Student: The target is the DH domain of mouse Rho guanine nucleotide exchange factor 6: YYTVVLQNILDTEKEYAKELQSLLVTYLRPLQSNNNLSTVEFTCLLGNFEEVCTFQQTLCQALEECSKFPENQHKVGGCLLNLMPHFKSMYLAYCANHPSAVNVLTQHSDDLERFMENQGASSPGILILTTSLSKPFMRLEKYVTLLQELERHMEDTHPDHQDILKAIIAFKTLMGQCQDL

The starting minibinder is: GLHMSLATFEKMLLIVENDLSKDEKKKILYEIYEDFKKINPEVGRKTLEAANKIDGANKKELYKILFILLIAAQ

Here is the predicted structure of the unmutated complex.
Amino acid sequence: YYTVVLQNILDTEKEYAKELQSLLVTYLRPLQSNNNLSTVEFTCLLGNFEEVCTFQQTLCQALEECSKFPENQHKVGGCLLNLMPHFKSMYLAYCANHPSAVNVLTQHSDDLERFMENQGASSPGILILTTSLSKPFMRLEKYVTLLQELERHMEDTHPDHQDILKAIIAFKTLMGQCQDL
Amino acid sequence: GLHMSLATFEKMLLIVENDLSKDEKKKILYEIYEDFKKINPEVGRKTLEAANKIDGANKKELYKILFILLIAAQ
């Protein structure tokens, strides 16, 4: 069951990272050269989304490398704790900018809908953009759930067990910090 | 910060990312309404309005209602 839960964490992280990269390449970067938004408005909409994409790809690679070792040598919790300072700074920046991004979405909804349609988005283009920019918040909550499930299937004597518990606490703290913004 | 659970957000994603029938969308909107009606009555009310209008709304009107709902849940 530990191996199954870990594989689910990896598979869902890969899917999430691909979804973010697809949003960036297919919609956000082409939007930058479109004259519907000023440079300031585009900067507000984008925030540090490129950093989020790059970081999530790094996380995928780290988790995949971890999974190549025997289970008793896994350091998933240790890996997450090593990445945690960047995780926190990145998510806090994304959360702090999000109200500005929502303002741009609201003020330019008709233009963005037409842009998304022209880029080949299915008919709910502004909805795709709005929900996709919310996905990092939902993924943050999912890490807590996924790591709690992983911890439930770990022996107390596993060398990574305490680091998994610390990682769960760190993600809960980060969620609280994002909510306070 | 978002005022919805992950499960509720995933129901919204089903509507946004899939080509569902009006009946399927309506059913999911009622589930979202049940999730919100005690926790955030204003979002719940808007969700119920969207579900009740779906049979008469054209596609553009429905998507505008869903956008308003998503913004209100932020």
């Amino acid at each position: 069951y530990y191996t199954v839960v870990l594989q689910n964490i990896l598979d869902t992280e890969k899917e999430y990272a691909k979804e973010l990269q697809s949003l960036l390449v297919t919609y956000l970067r082409p939007l930058q050269s479109n004259n519907n938004l000023s440079t300031v408005e585009f900067t507000c909409l984008l925030g540090n989304f490129e950093e989020v994409c790059t970081f999530q790809q790094t996380l995928c690679q780290a988790l995949e490398e971890c999974s190549k070792f025997p289970e008793n040598q896994h350091k998933v919790g240790g890996c997450l704790l090593n990445l945690m300072p960047h995780f926190k700074s990145m998510y806090l920046a994304y959360c702090a900018n999000h109200p500005s991004a929502v303002n741009v979405l609201t003020q330019h909804s008709d233009d963005l809908e037409r842009f998304m349609e022209n880029q080949g988005a299915s008919s709910p283009g502004i909805l795709i953009l709005t929900t996709s920019l919310s996905k990092p918040f939902m993924r943050l909550e999912k890490y807590v759930t996924l790591l709690q499930e992983l911890e439930r299937h770990m022996e107390d004597t596993h060398p990574d067990h305490q680091d998994i518990l610390k990682a769960i606490i760190a993600f809960k703290t980060l969620m609280g910090q994002c909510q306070d913004l | 910060g978002l005022h919805m659970s992950l499960a509720t957000f995933e129901k919204m994603l089903l509507i946004v990312e899939n080509d569902l029938s009006k009946d399927e969308k309506k059913k999911i909107l009622y589930e979202i309404y049940e999730d919100f009606k005690k926790i955030n009555p204003e979002v719940g009310r808007k969700t119920l309005e969207a579900a009740n209008k779906i049979d008469g709304a054209n596609k553009k009107e429905l998507y505008k209602i869903l956008f308003i709902l998503l913004i209100a849940a932020q």

Tutor: All structures and binding outcomes here are computed, not measured.

Student: Is mutating the binder from F to I at position 9 and I to V at position 71 a predicted gain or loss?

Tutor: A loss. In the starting design, F9 lies against the target's T131, S134, K135 and M138, and I71 meets its V102. Both replacements are smaller and may leave gaps, but the variant has no reliable docked structure, and neither mutation can be blamed individually.

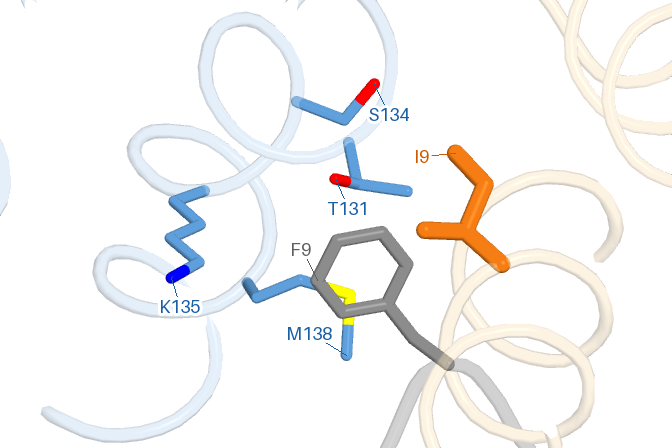
F to I at position 9 beside target T131, S134, K135 and M138, with the old side chain gray, the new one orange and target residues blue. Each close-up shows one of several predicted models, with close polar atoms joined by dashes; the text goes by what most predictions agree on, which may be fewer bonds.

Student: Will K to T at position 59 make binding worse?

Tutor: No, it is predicted to be about equal. Either residue only grazes target S123, so little seems to depend on it. Binder L70 picks up target T130, but we keep the starting design.

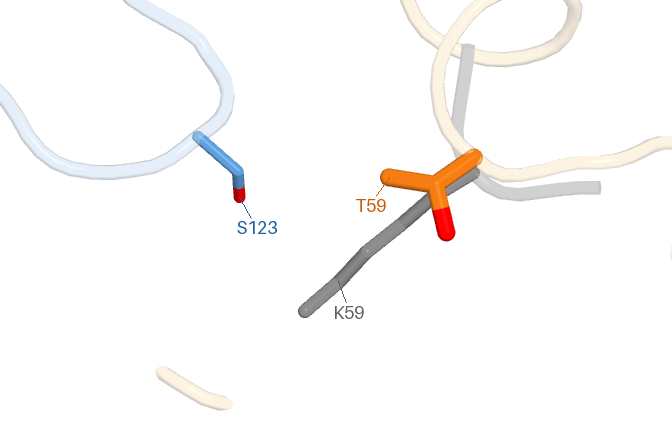
K to T at position 59, near target S123.

Student: Does L to V at position 6 affect binding?

Tutor: Not in the prediction. Valine keeps leucine's contacts with target M138 and K142 and adds E141, so a shorter side chain seems sufficient. With no gain, L6 stays.

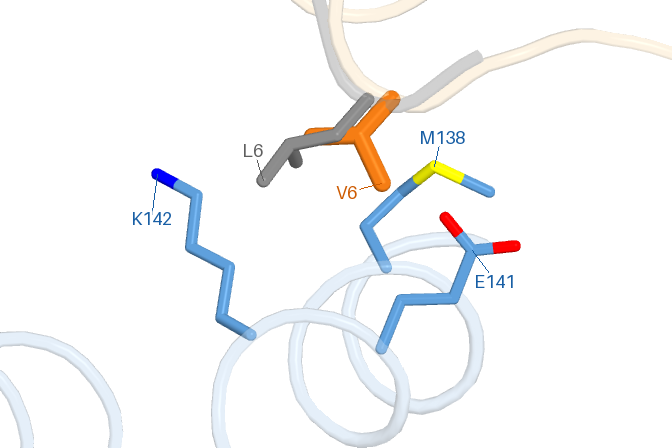
L to V at position 6, with target M138, E141 and K142.

Student: Say whether L to D at position 13 raises binding.

Tutor: It doesn't; predicted binding falls sharply. L13, on the binder's first helix, rests on target T131 and K135. The variant cannot be placed with confidence, but aspartate probably loses nonpolar contact and puts a charge where shedding water is costly, even with a lysine nearby.

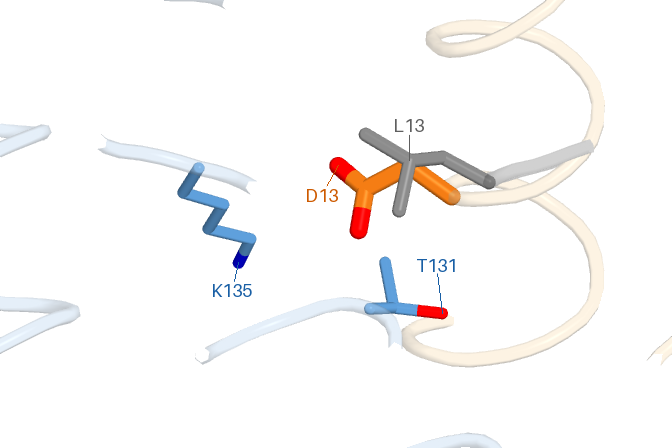
L to D at position 13, with target T131 and K135.

Student: Should V to L at position 16, with L to A at position 70, go into affinity maturation?

Tutor: No; the pair is expected to undermine binding badly. V16 touches target L127 and T131, and L70 reaches T131 from the binder's fourth helix. Leucine might crowd the site or alanine leave a hollow; no dependable structure emerges to tell us.

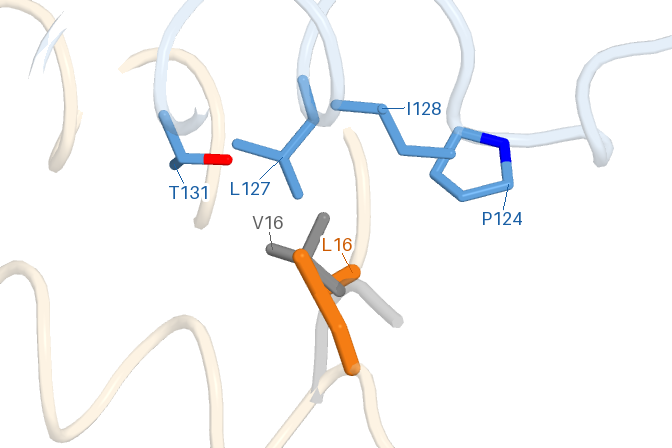
V to L at position 16, with target P124, L127, I128 and T131.

Student: True or false: K to T at position 59 plus Q to S at position 74 strengthens binding.

Tutor: False; modelled binding weakens, and the docking becomes uncertain. The position 59 mutation was neutral alone, so suspicion falls on 74. That terminal glutamine hydrogen-bonds to target H98 and S134, and serine is probably too short to do the same.

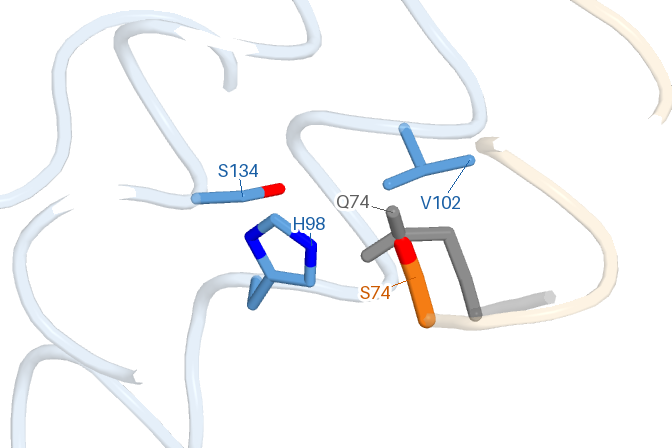
Q to S at position 74, with target H98, V102 and S134.

Student: Is K to I at position 25, with K to R at position 26, a gain or a loss?

Tutor: A predicted gain. Both sit on the binder's second helix, without lasting target contact before or after, so the contacts don't explain it, and neither earns separate credit. The working design now carries both.

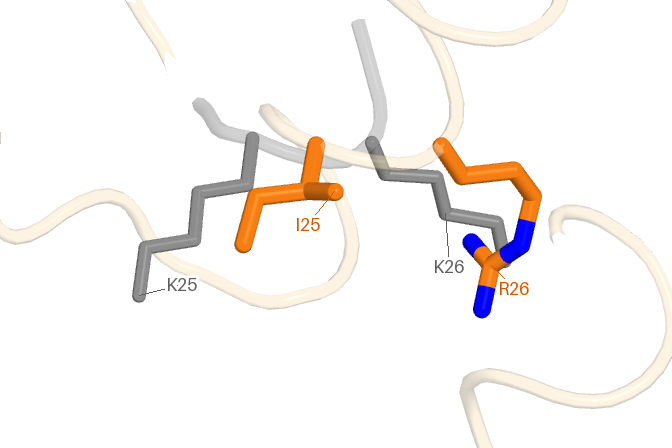
K to I at position 25 and K to R at position 26, with no target residue close enough to draw.

Student: Is the next step, Y to T at position 63, going to weaken binding?

Tutor: No, it is predicted to bind far better. Tyrosine, on the fourth helix, leans on target loop residues S123 and P124. Threonine meets P124 and L127, while the backbone of binder V16 gains a hydrogen bond to S123. Perhaps removing the bulky ring lets the loop settle against the binder. T63 joins the working design.

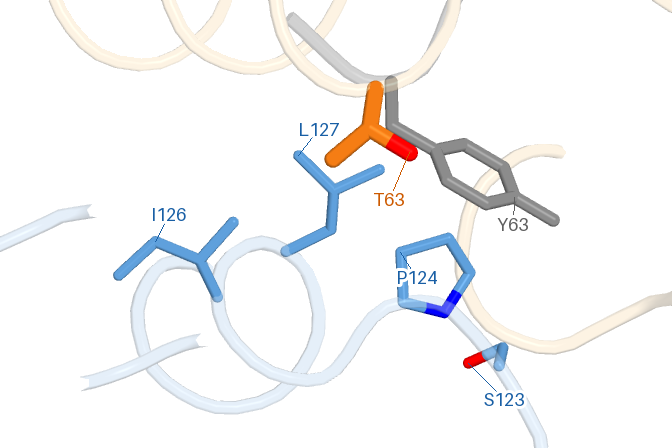
Y to T at position 63, with target S123, P124, I126 and L127.

Student: Tell me whether L to E at position 6 affects binding.

Tutor: The prediction shows no real change. Glutamate still touches target M138, forms a salt bridge with K142 and makes a backbone hydrogen bond with E141. These may merely offset the loss of leucine's nonpolar surface and the cost of shedding water. L6 remains.

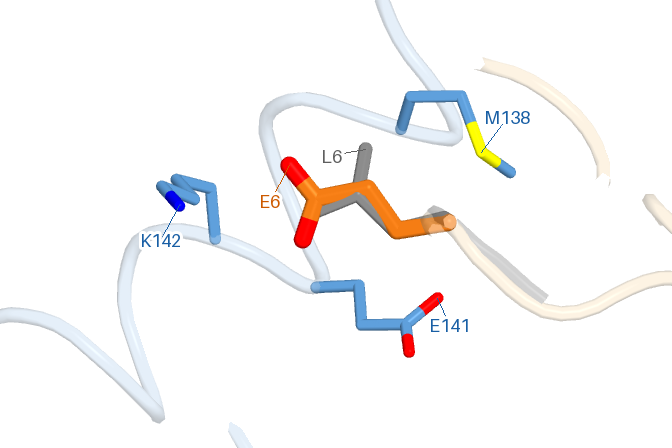
L to E at position 6, with target M138, E141 and K142.

Student: Does F to M at position 67 raise binding?

Tutor: It lowers predicted binding greatly. F67 nestles against target L105, T106, S109 and I126. Methionine keeps only I126 of these, shifting toward L127 and T130, though binder I71 picks up T106. The site appears to need more than greasiness: a broad, rigid ring spans it where a flexible chain does not.

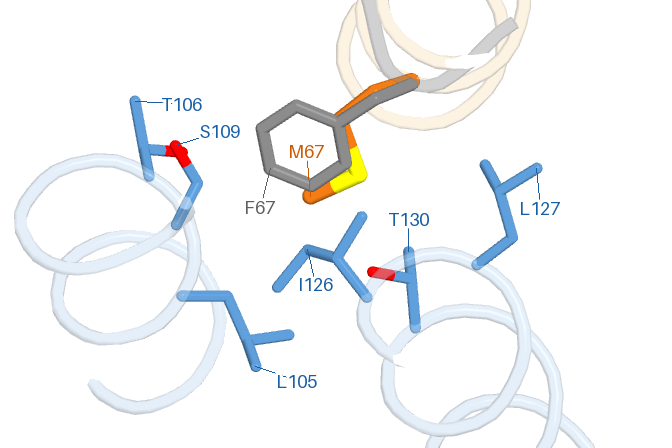
F to M at position 67, with target L105, T106, S109, I126, L127 and T130.

Student: Should we take forward K to E at position 60 with T to Y at position 63?

Tutor: No; modelled binding suffers heavily. Position 60 makes no consistent target contact either way. Tyrosine touches target P124 and L127 as threonine does, but binder L70 loses L127. Undoing the earlier gain at 63 is the likely cause, though the charge reversal could contribute.

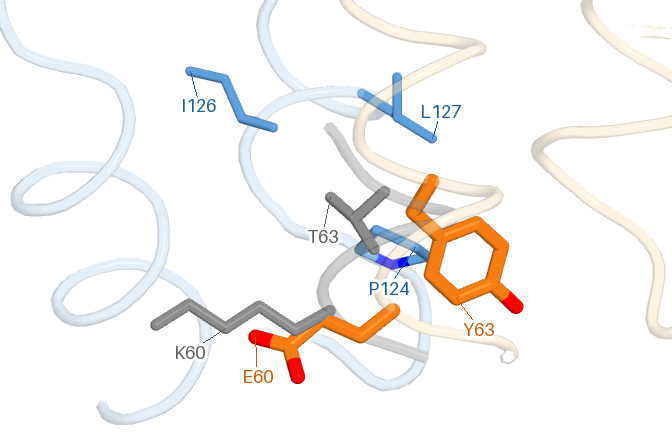
T to Y at position 63, made alongside K to E at position 60, with target P124, I126 and L127.

Student: True or false: K to E at position 22 with T to Y at position 63 strengthens binding.

Tutor: False; it is computed to be much weaker. Neither residue at 22 engages the target, and tyrosine again meets P124 and L127. Meanwhile binder V16 loses target T131, and F67 loses L105 and T106. The ring may hold neighbouring side chains away from their partners.

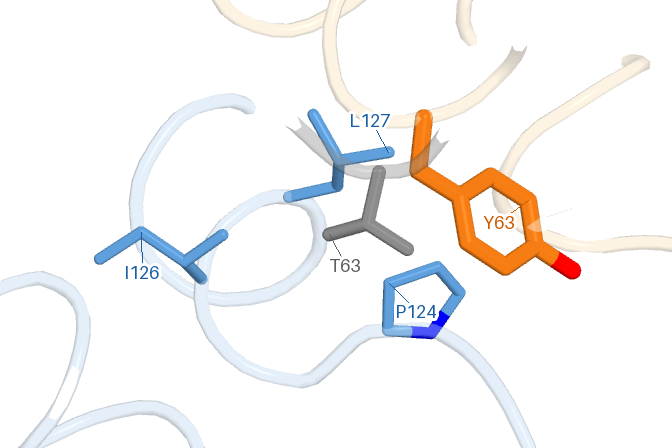
T to Y at position 63, with target P124, I126 and L127.

Student: Is V to Y at position 16 a gain or a loss?

Tutor: A predicted loss. Tyrosine keeps valine's contacts with target L127, I128 and T131 and hydrogen-bonds to T131 and the L127 backbone. But the backbone bond to S123 goes, binder L13 and E17 lose their contact and salt bridge with target K135, and L70 loses L127. Accommodating the ring seems to cost more than its new bonds return.

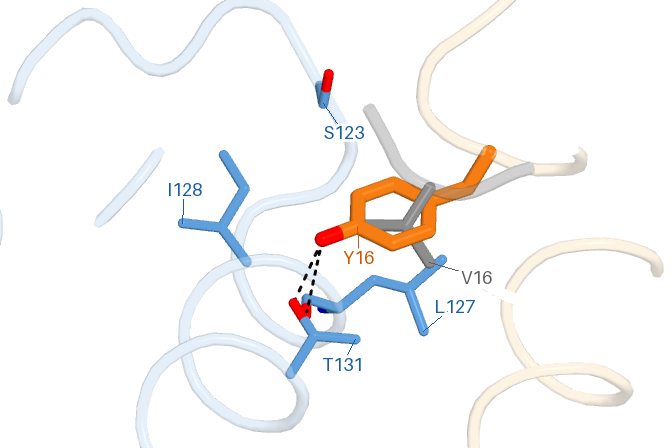
V to Y at position 16, with target S123, L127, I128 and T131.

Student: Will L to E at position 6 with T to Y at position 63 bind worse?

Tutor: Yes, far worse in the prediction. E6 again pairs with target K142, though it leaves M138. Y63 keeps threonine's partners, but binder V16 loses target T131 and L70 loses L127. Since glutamate alone was neutral, this step points to the tyrosine.

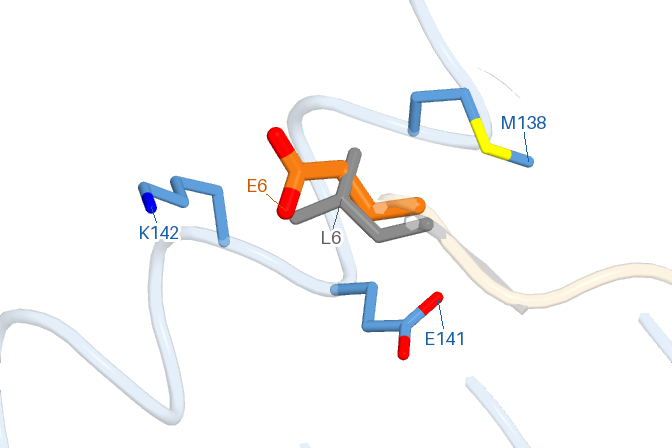
L to E at position 6, with target M138, E141 and K142.

Student: Do L to I at position 66 and F to Y at position 67 affect binding?

Tutor: Predicted binding weakens greatly. Isoleucine touches target L127 just as leucine does. Tyrosine keeps S109 and I126 and adds L127, but loses T106 and trades its nonpolar contact with L105 for a hydrogen bond to that residue's backbone. The hydroxyl may displace the ring, although isoleucine, less suited to helices, could share the blame.

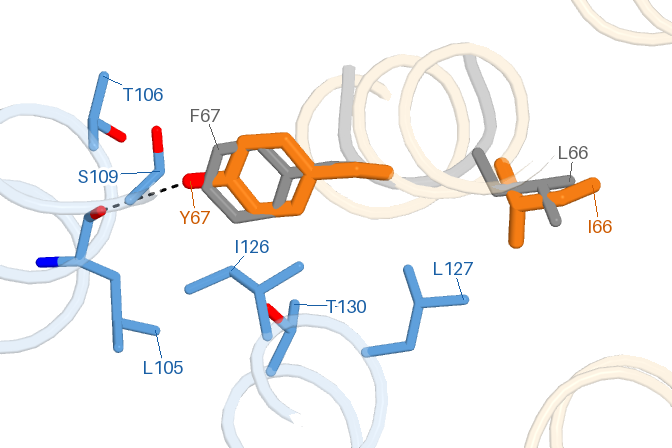
F to Y at position 67 and L to I at position 66, with target L105, T106, S109, I126, L127 and T130.

Student: Say whether L to R at position 6 with L to K at position 66 raises binding.

Tutor: It doesn't; the computed drop is large. R6 keeps leucine's partners but brings positive charge near target K142, while K66 puts a charged residue against nonpolar L127. Binder L2 gains target C178 and Q179, yet L13 loses K135, and V16 loses I128 and its bond to S123. Either mutation could be responsible.

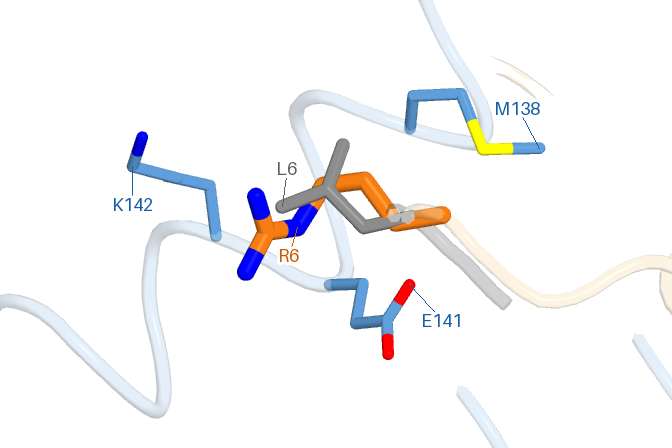
L to R at position 6, with target M138, E141 and K142.

Student: Should T to Y at position 63 with L to F at position 69 go forward?

Tutor: No; it is expected to weaken binding. Position 69 has no regular target contact with either residue. Y63 still meets target P124 and L127, but binder V16, F67 and L70 lose T131, T106 and L127 respectively, again suggesting that the ring disturbs the surrounding fit.

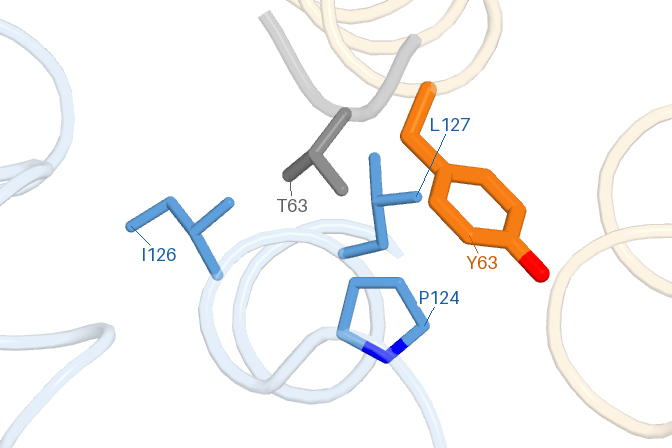
T to Y at position 63, with target P124, I126 and L127.

Student: Which design comes out best?

Tutor: The working design, carrying K to I at position 25, K to R at position 26 and Y to T at position 63. It is predicted to bind far better than the start, with a confidently modelled interface. Its sequence is: GLHMSLATFEKMLLIVENDLSKDEIRKILYEIYEDFKKINPEVGRKTLEAANKIDGANKKELTKILFILLIAAQ

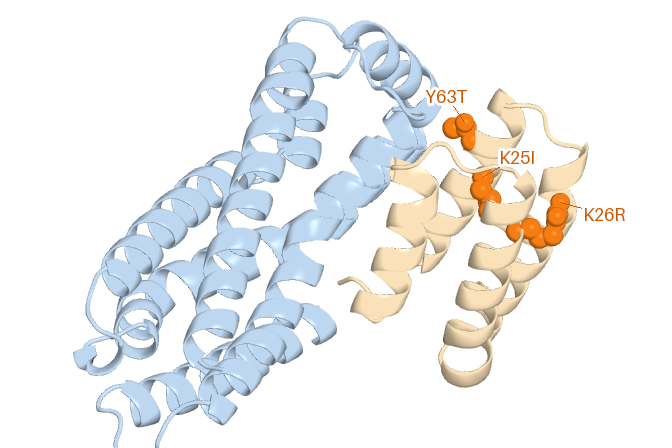
The final complex, with the target pale blue, the binder pale orange and side chains that differ from the start as orange spheres.

Student: What does this target want from a binder?

Tutor: The predictions favor a largely nonpolar face, built from the binder's first and fourth helices, over the target's stretch from L127 to M138. They favor leucine at 13, compact valine at 16, phenylalanine at 67 against target L105, T106, S109 and I126, and small threonine at 63 beside the target's loop. Binder F9, L66, L70 and I71 complete the nonpolar face, though they were only mutated in pairs. Among polar contacts, the models retain binder E17 paired with target K135, and Q74 reaching H98 and S134.

Position 6 tolerates leucine, valine or glutamate, and 59 lysine or threonine. The predictions argue against tyrosine at 16 or 63, aspartate at 13 and methionine at 67, and less certainly against tyrosine at 67, serine at 74 and positive charge at 6 or 66. Above all, they favor side chains that fit without disturbing their neighbours' contacts, even over ones that offer extra hydrogen bonds.